Interviewer: The starting design is a minibinder against a bacterial DNA-binding transcriptional regulator of the MarR family.

Target: MSYLSDKKSDGFDIKDSLGFLIAKCHQKAFHIFREKLLPYNLTPPQFAVLAFLWKNGGQSQIQLGTALEMDRTTTSGIIDRLENQGLVNRRLHPEDRRVFMICLTEAGREMEHTVSRLSHEANAEMASNLSAKEKETLLALLKKLRSDKYEE

Starting binder: MSEANKRRIAELDRWIAREARKYQKVSNAAQRGRKAGISEEEWQEYVRRLAKILRKINAAVSEEDRLMQ

This is the structural model for those sequences.
Amino acid sequence: MSYLSDKKSDGFDIKDSLGFLIAKCHQKAFHIFREKLLPYNLTPPQFAVLAFLWKNGGQSQIQLGTALEMDRTTTSGIIDRLENQGLVNRRLHPEDRRVFMICLTEAGREMEHTVSRLSHEANAEMASNLSAKEKETLLALLKKLRSDKYEE
Amino acid sequence: MSEANKRRIAELDRWIAREARKYQKVSNAAQRGRKAGISEEEWQEYVRRLAKILRKINAAVSEEDRLMQ
Repeated sequence: MSYLSDKKSDGFDIKDSLGFLIAKCHQKAFHIFREKLLPYNLTPPQFAVLAFLWKNGGQSQIQLGTALEMDRTTTSGIIDRLENQGLVNRRLHPEDRRVFMICLTEAGREMEHTVSRLSHEANAEMASNLSAKEKETLLALLKKLRSDKYEE
Repeated sequence: MSEANKRRIAELDRWIAREARKYQKVSNAAQRGRKAGISEEEWQEYVRRLAKILRKINAAVSEEDRLMQ
């Protein structure tokens, strides 16, 4: 018998904390979505760049890096991979020829509809052990946990 | 939902999976070609092929949605 083993726990279990549970749910959601992206040769960082472009249109590399909180080298590497895969290309800025914009190709624009479907499927799988009512309640509570700025 | 609609949806799911595998192969070939320095015309042909596959998948998903009502 180990004398020290009797002092490991005094009633607190970090696995029941809000922070730990949120982190594990994020890991589950991330894994599910990553698996659905694989047939399309997409990674979650590549998806993040594409998602930003779908919402905002063409962006410079600096704008993308700033918006997604990624350094220049990481941003450049993701853009290069997306361009090599035929989903984005570089075009001159219409008002400033010293700036290259990262723009969606025809295939990059079509990918938005495909990924929207994958996102719905991933959300359904993520919540498959919840009733429709439980899912609705969870979403409402998660929105409240975010700052009130998420509505703006 | 009818049993006929369920069978059609399952057929569409299998077809979508095959098209997704085709997408992956064309995407891999595009990436290799771009790194190897293919012409702009060849690269644009890959872009068009990828877009066409995605449109086929998206149309099949739309048909599934109609069958589910």

How does it sit?

Designer: All structures and binding outcomes here come from computation, and none from measurement. The binder lays two helices against the target. On the first, Ala20 and Tyr23 rest on target Tyr40, while Gln24, Ser27 and Asn28 hydrogen-bond to target Asn41. The second runs from Trp43, beside target Gly86, past Leu54 and Asn58 to Val61, against target Arg117. Each mutant is compared with the baseline, the best design so far.

Interviewer: What about Ser27→Thr/Arg55→Lys in the binder?

Designer: Ser27 hydrogen-bonds to target Asn41, while Arg55 forms a salt bridge with target Glu106 and touches target Glu110. Predicted binding is much weaker, with no reliable bound arrangement. Threonine's branching may suit the helix poorly, but the two effects cannot be separated.

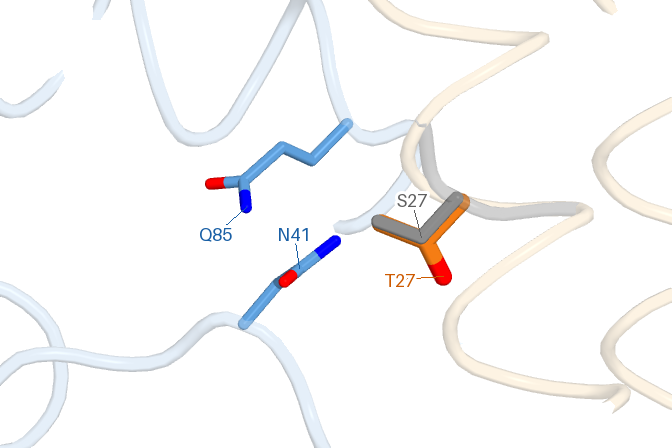
Ser27→Thr overlaid on the baseline pose, with the old side chain gray, the new one orange, and target Asn41 and Gln85 blue. Only one of the repeated predictions is pictured each time, with dashes for its possible hydrogen bonds; some don't hold up in repeat predictions, and the text doesn't count them.

Interviewer: And Gln24→Glu/Arg34→Lys?

Designer: Gln24 touches target Pro39 and hydrogen-bonds to the target's Asn41 and Leu38 backbone. Arg34 pairs with target Glu83 and touches target Asn84. This mutant is computed to be highly unfavorable and cannot be placed with confidence. One possible cause is that glutamate, unlike glutamine, cannot donate a hydrogen bond to a backbone carbonyl.

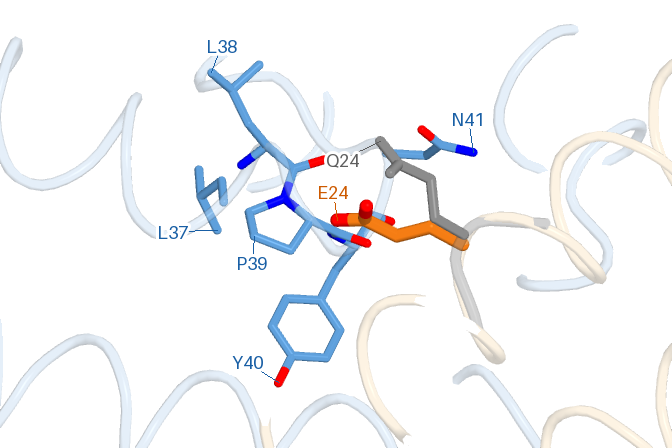
Gln24→Glu overlaid on the baseline pose, near target Leu38, Pro39 and Asn41.

Interviewer: How does Tyr23→Trp/Val61→Tyr fare?

Designer: Tyr23 lies against target Tyr40 and Met111, and Val61 against target Arg117. Predicted binding is stronger, so this becomes the baseline. Trp23 keeps the same partners, while Tyr61 rests on target Arg117 and adds a backbone hydrogen bond to it. Binder Glu64 gains a salt bridge to that arginine, though the first helix loses some hydrogen bonds. A ring may cover arginine better than valine does, but neither swap is isolated here.

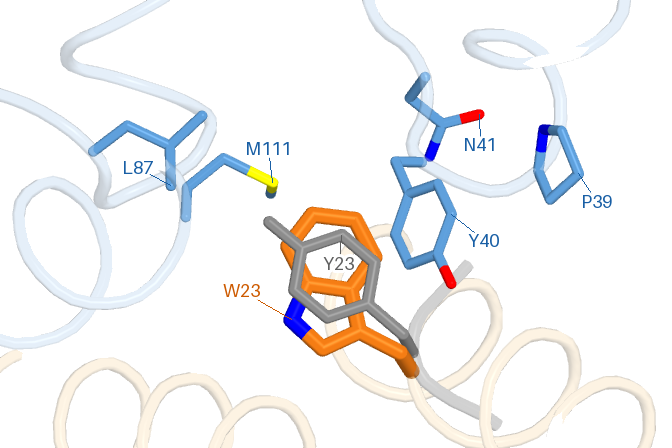
Tyr23→Trp beside target Tyr40 and Met111.

Interviewer: What does Val47→Ser do?

Designer: Val47 sits against target Thr105. The swap is predicted to weaken binding. Serine only grazes target Gly86, Thr105 and Ala107, and contacts gained elsewhere do not compensate. This spot probably needs nonpolar bulk that a small hydroxyl side chain cannot supply.

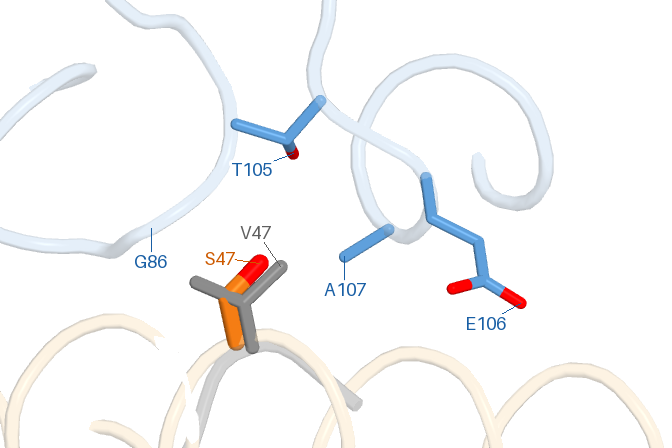
Val47→Ser near target Gly86, Thr105 and Ala107.

Interviewer: And Tyr61→Pro?

Designer: Tyr61 meets target Arg117 through both packing and a backbone hydrogen bond. Proline is predicted to be deleterious. The hydrogen bond survives, but the packing goes, as does binder Asp65's salt bridge to that arginine. Besides offering less surface, proline may distort the helix.

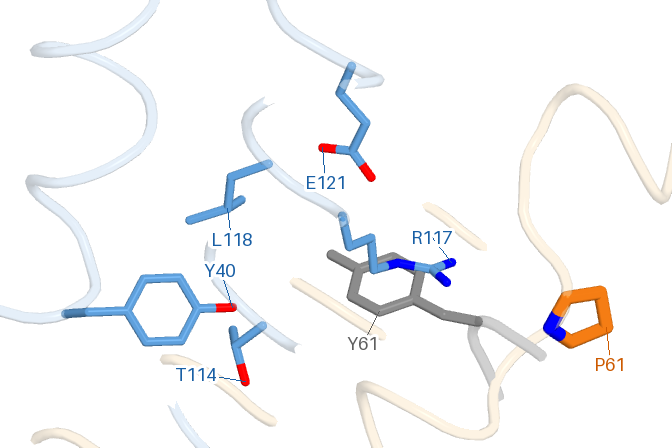
Tyr61→Pro near target Thr114, Arg117 and Leu118.

Interviewer: What about Tyr61→Gln?

Designer: This replaces the same ring on target Arg117, and predicted binding is weaker. Glutamine still touches the arginine but loses the backbone hydrogen bond, and binder Asn58 no longer nestles against target Thr114. Glutamine suits helices, so the missing aromatic face is a likelier explanation than distortion.

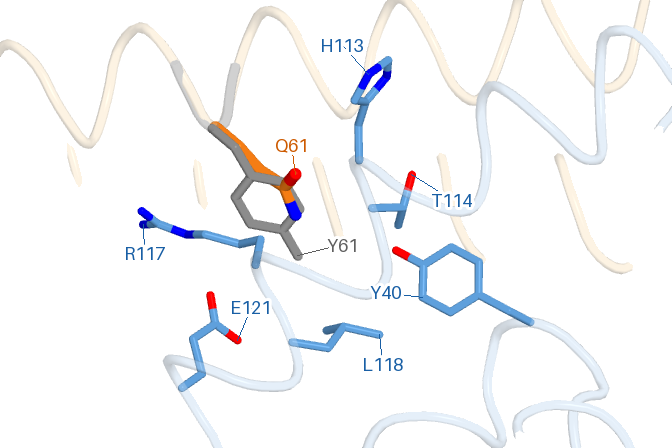
Tyr61→Gln near target His113, Thr114 and Arg117.

Interviewer: What happens with Ala51→Glu?

Designer: Ala51 fits against target Glu106 and Ala107. The swap is predicted to be severely deleterious, leaving no dependable model of the complex. Glutamate probably crowds a close approach between the chains while bringing negative charge beside the target's own.

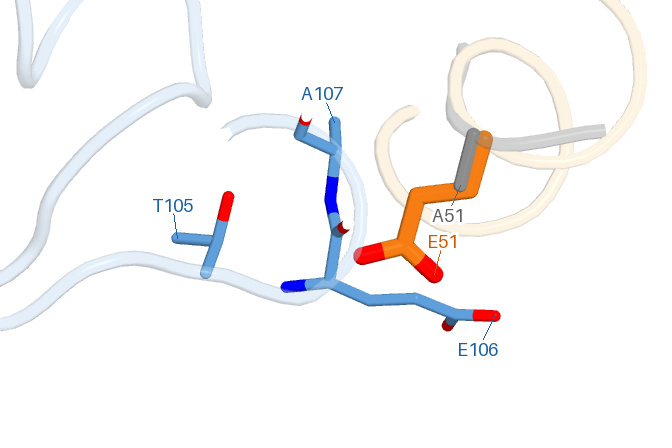
Ala51→Glu overlaid on the baseline pose, near target Thr105, Glu106 and Ala107.

Interviewer: And Trp43→Tyr/Tyr61→Val?

Designer: Trp43 leans on target Asn84 and Gly86, and Tyr61 on target Arg117. Predicted binding is far weaker. Tyr43 hydrogen-bonds to the target backbone at Glu83 and Gly86, and Val61 touches target His113 and Arg117, but binder Leu54 and Asn58 both lose packing against target Thr114. The second helix may sit less snugly, through either swap or both.

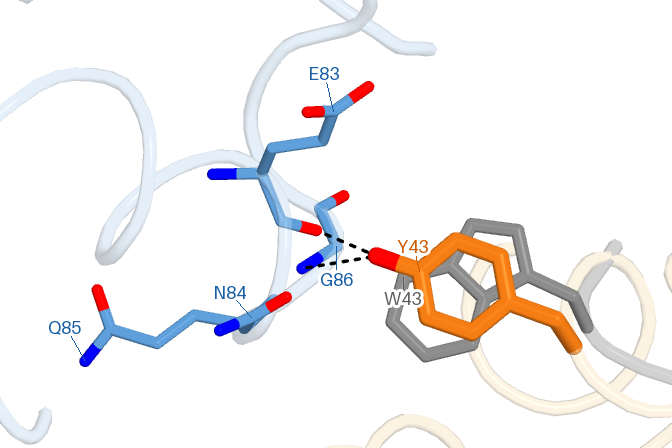
Trp43→Tyr beside target Glu83, Asn84 and Gly86.

Interviewer: How about Leu50→His/Glu64→Ala?

Designer: Leu50 just brushes target Gln85 and Ala107. Glu64 pairs with target Arg117, though near the like charge of target Glu121. Together the swaps are computed to be very unfavorable. His50 settles against target Ala107, Ala64 hardly reaches the arginine, and binder Asn58 loses packing against target Thr114. The more polar histidine, the lost salt bridge, or both could be responsible.

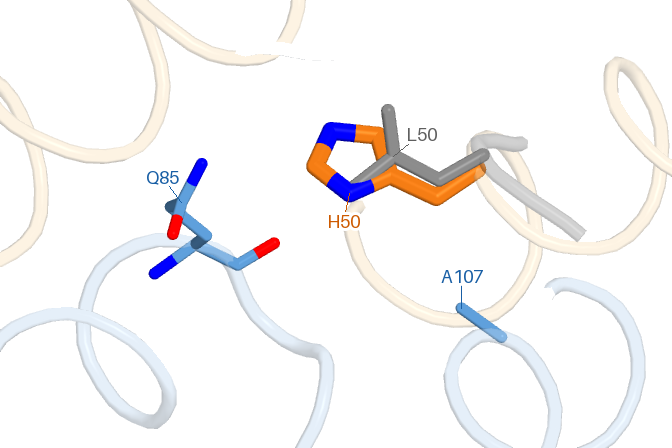
Leu50→His near target Gln85 and Ala107.

Interviewer: What does Arg34→Lys do alone?

Designer: Arg34 has its salt bridge to target Glu83 and rests on target Asn84. The swap is predicted to be neutral, so the baseline keeps arginine. Lysine retains the packing without the bridge, which therefore seems dispensable. That casts suspicion on Gln24→Glu in the earlier pair, although the baseline differs.

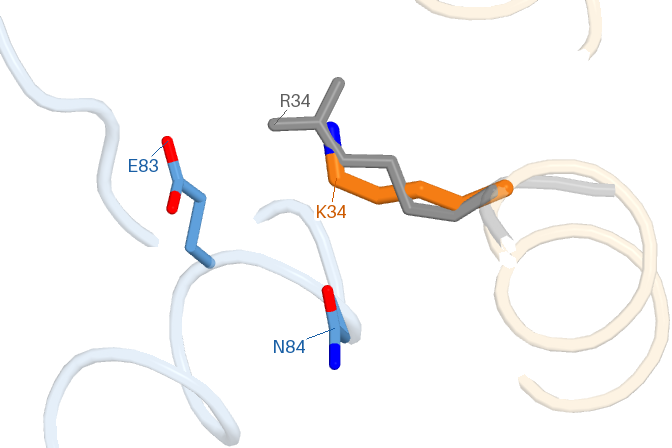
Arg34→Lys beside target Glu83 and Asn84.

Interviewer: And Arg48→Phe/Glu64→Phe?

Designer: Arg48 scarcely meets target Glu106, while Glu64 bridges to target Arg117. The pair is predicted to weaken binding. Phe48 remains marginal, and Phe64 finds no lasting partner. The mutant seems to give up useful charge without burying either ring against the target.

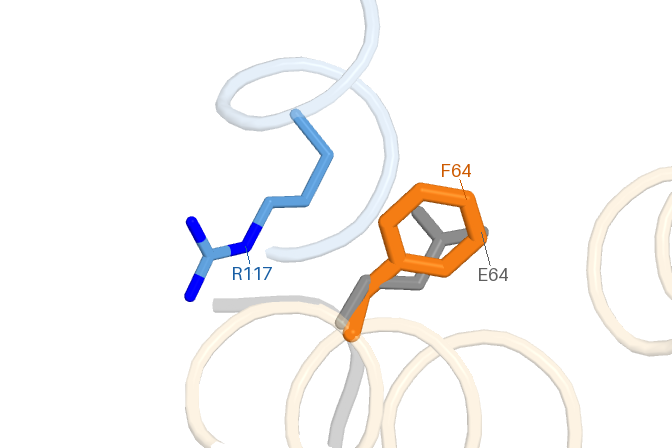
Glu64→Phe near target Arg117.

Interviewer: What about Asn58→Tyr?

Designer: Asn58 hydrogen-bonds to the backbones and side chains of target Glu110 and Thr114, and lies against target His113. Predicted binding is much weaker, and no trustworthy placement emerges. Tyrosine is probably too large, and cannot reproduce the compact amide's donor and acceptor pattern.

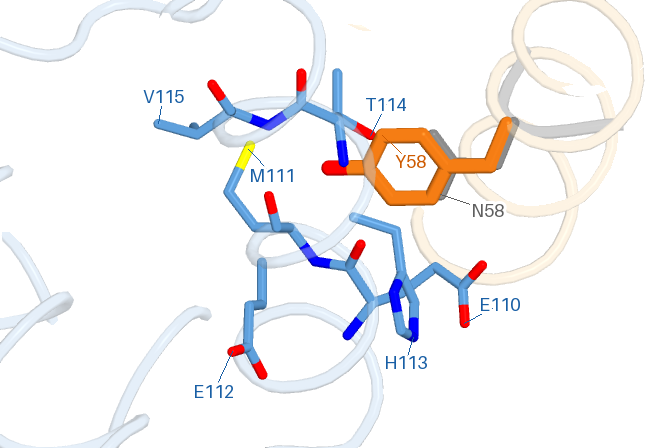
Asn58→Tyr overlaid on the baseline pose, near target Glu110, His113 and Thr114.

Interviewer: And Leu54→Thr?

Designer: Leu54 sits among target Tyr40, Glu110, Met111 and Thr114. Threonine is computed to be strongly unfavorable, with the binder's position left uncertain. Being shorter and more polar, it likely leaves this largely nonpolar hollow underfilled.

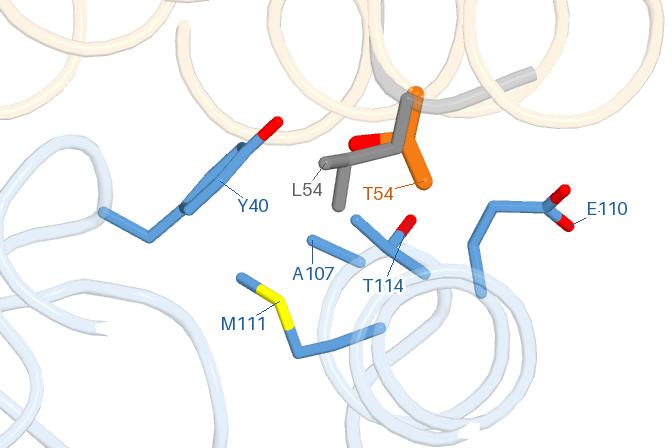
Leu54→Thr overlaid on the baseline pose, near target Tyr40, Met111 and Thr114.

Interviewer: How does Tyr61→Trp compare?

Designer: Tyrosine's ring lies on target Arg117. Predicted binding is about the same, and tyrosine stays. Tryptophan keeps the packing and backbone hydrogen bond and also reaches target Thr114 and Leu118, while binder Asn58 loses its bond to the target's Glu110 backbone. Either aromatic seems to serve, with no net return from the extra surface.

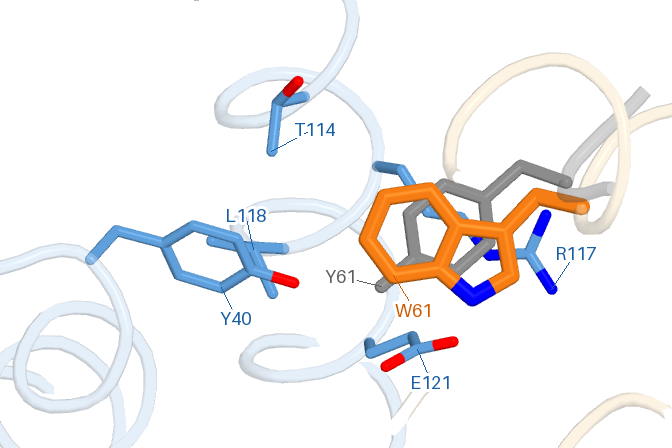
Tyr61→Trp near target Thr114, Arg117 and Leu118.

Interviewer: What about Trp43→Arg/Val47→Ile?

Designer: Trp43 contacts target Asn84 and Gly86, and Val47 target Thr105. The pair is predicted to be beneficial, and both swaps enter the baseline. Arg43 hydrogen-bonds to target Asn89 and the target backbone at Glu83 and Val88, while Ile47 spans target Gly86 and Thr105. Arginine's donors plausibly suit exposed carbonyls, and isoleucine may fill more space, but their shares are unknown.

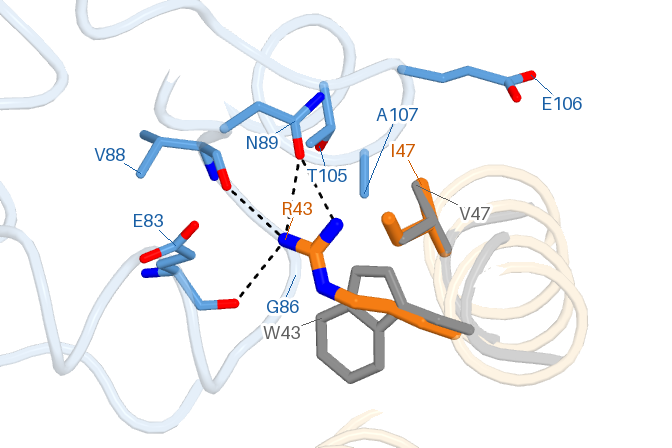
Trp43→Arg/Val47→Ile near target Glu83, Gly86, Val88, Asn89 and Thr105.

Interviewer: And Trp23→Tyr, which restores the starting residue?

Designer: Trp23 rests on target Tyr40 and Met111. The reversal is predicted to strengthen binding and is carried forward. Tyrosine touches the same residues, so the contacts do not explain the gain. The result does suggest that Val61→Tyr drove the earlier paired improvement.

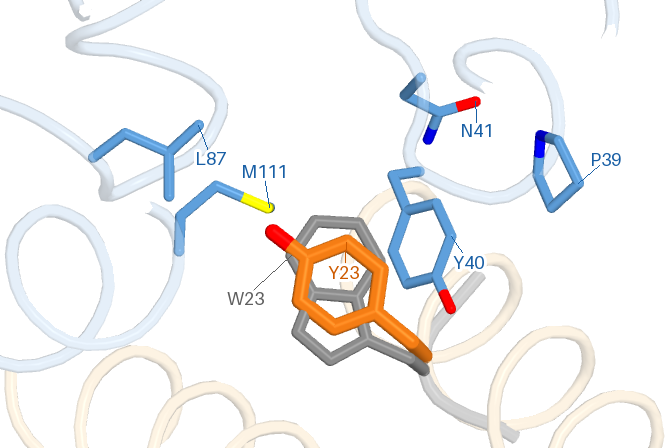
Trp23→Tyr beside target Tyr40 and Met111.

Interviewer: What happens with Arg55→Ser/Glu64→Ser?

Designer: These residues form salt bridges with target Glu106 and Arg117, respectively. The mutant is predicted to be neutral and is not kept. Ser55 still touches target Glu110, but both bridges vanish, along with binder Tyr61's backbone hydrogen bond. Exposed bridges may contribute little, or reduced repulsion near target Glu121 may offset their loss.

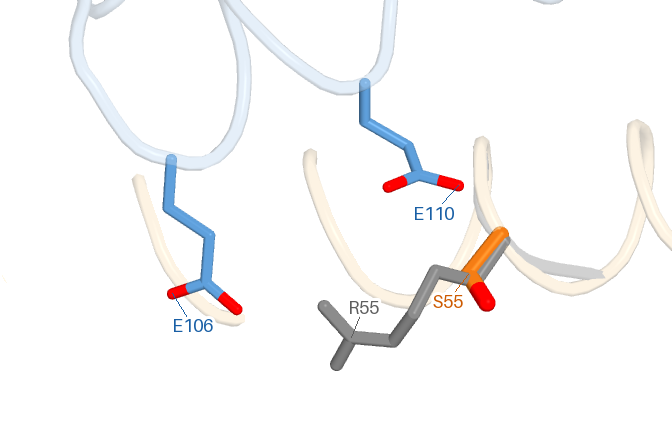
Arg55→Ser near target Glu106 and Glu110.

Interviewer: And Arg48→Asp?

Designer: Arg48 makes only glancing contact with target Glu106. Predicted binding is far weaker, with no convincing bound structure. Lost contacts can hardly explain that. Aspartate may repel the acidic target surface, and it is also a poor helix former.

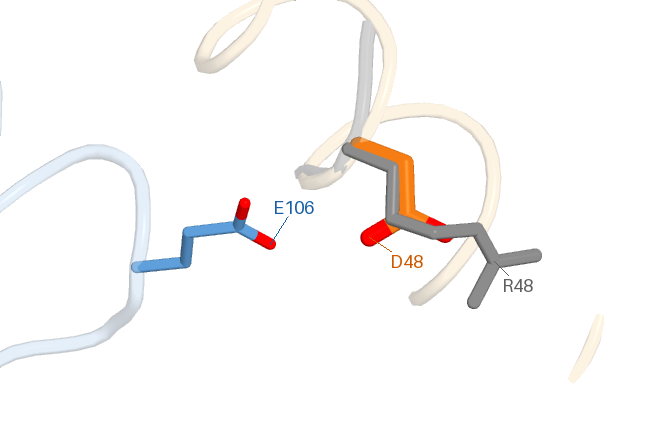
Arg48→Asp overlaid on the baseline pose, near target Glu106.

Interviewer: What about Ile57→Val?

Designer: Ile57 presses against target Tyr40. The swap is predicted to weaken binding greatly, and the complex cannot be modelled reliably. Valine is just one carbon smaller, so that extra reach toward the tyrosine may matter.

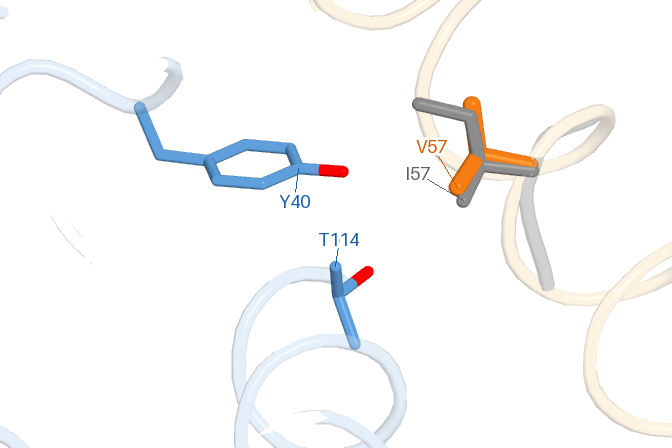
Ile57→Val overlaid on the baseline pose, near target Tyr40 and Thr114.

Interviewer: Which design comes out best overall?

Designer: The one carrying Trp43→Arg/Val47→Ile/Val61→Tyr, with position 23 back at tyrosine. Its predicted binding is far stronger than the starting design's, and its interface is modelled with confidence.

Final binder: MSEANKRRIAELDRWIAREARKYQKVSNAAQRGRKAGISEEERQEYIRRLAKILRKINAAYSEEDRLMQ

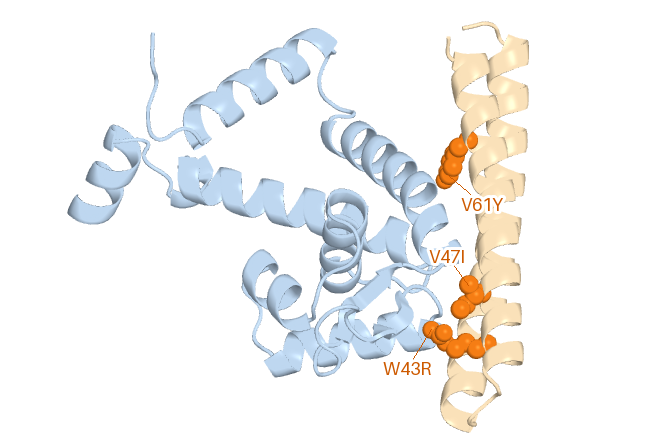
The final complex, with the target pale blue, the binder pale orange, and side chains that differ from the start as orange spheres.

Interviewer: So what does this target want from a binder?

Designer: The predictions favor a well-filled center around target Tyr40 and Met111, supplied by binder Tyr23, Leu54 and Ile57. Along the second helix, they favor nonpolar bulk at 47, a small residue at 51, asparagine's compact amide at 58, and an aromatic at 61 against target Arg117. The target's loops appear to suit hydrogen-bond donors, namely binder Arg43, favored together with Ile47, and probably Gln24.

The salt bridges from binder positions 34, 55 and 64 look more negotiable. The predictions argue against acidic residues at 48 or 51 near target Glu106, a bulky ring at 58, losing the ring at 61, and smaller side chains at 47, 54 or 57.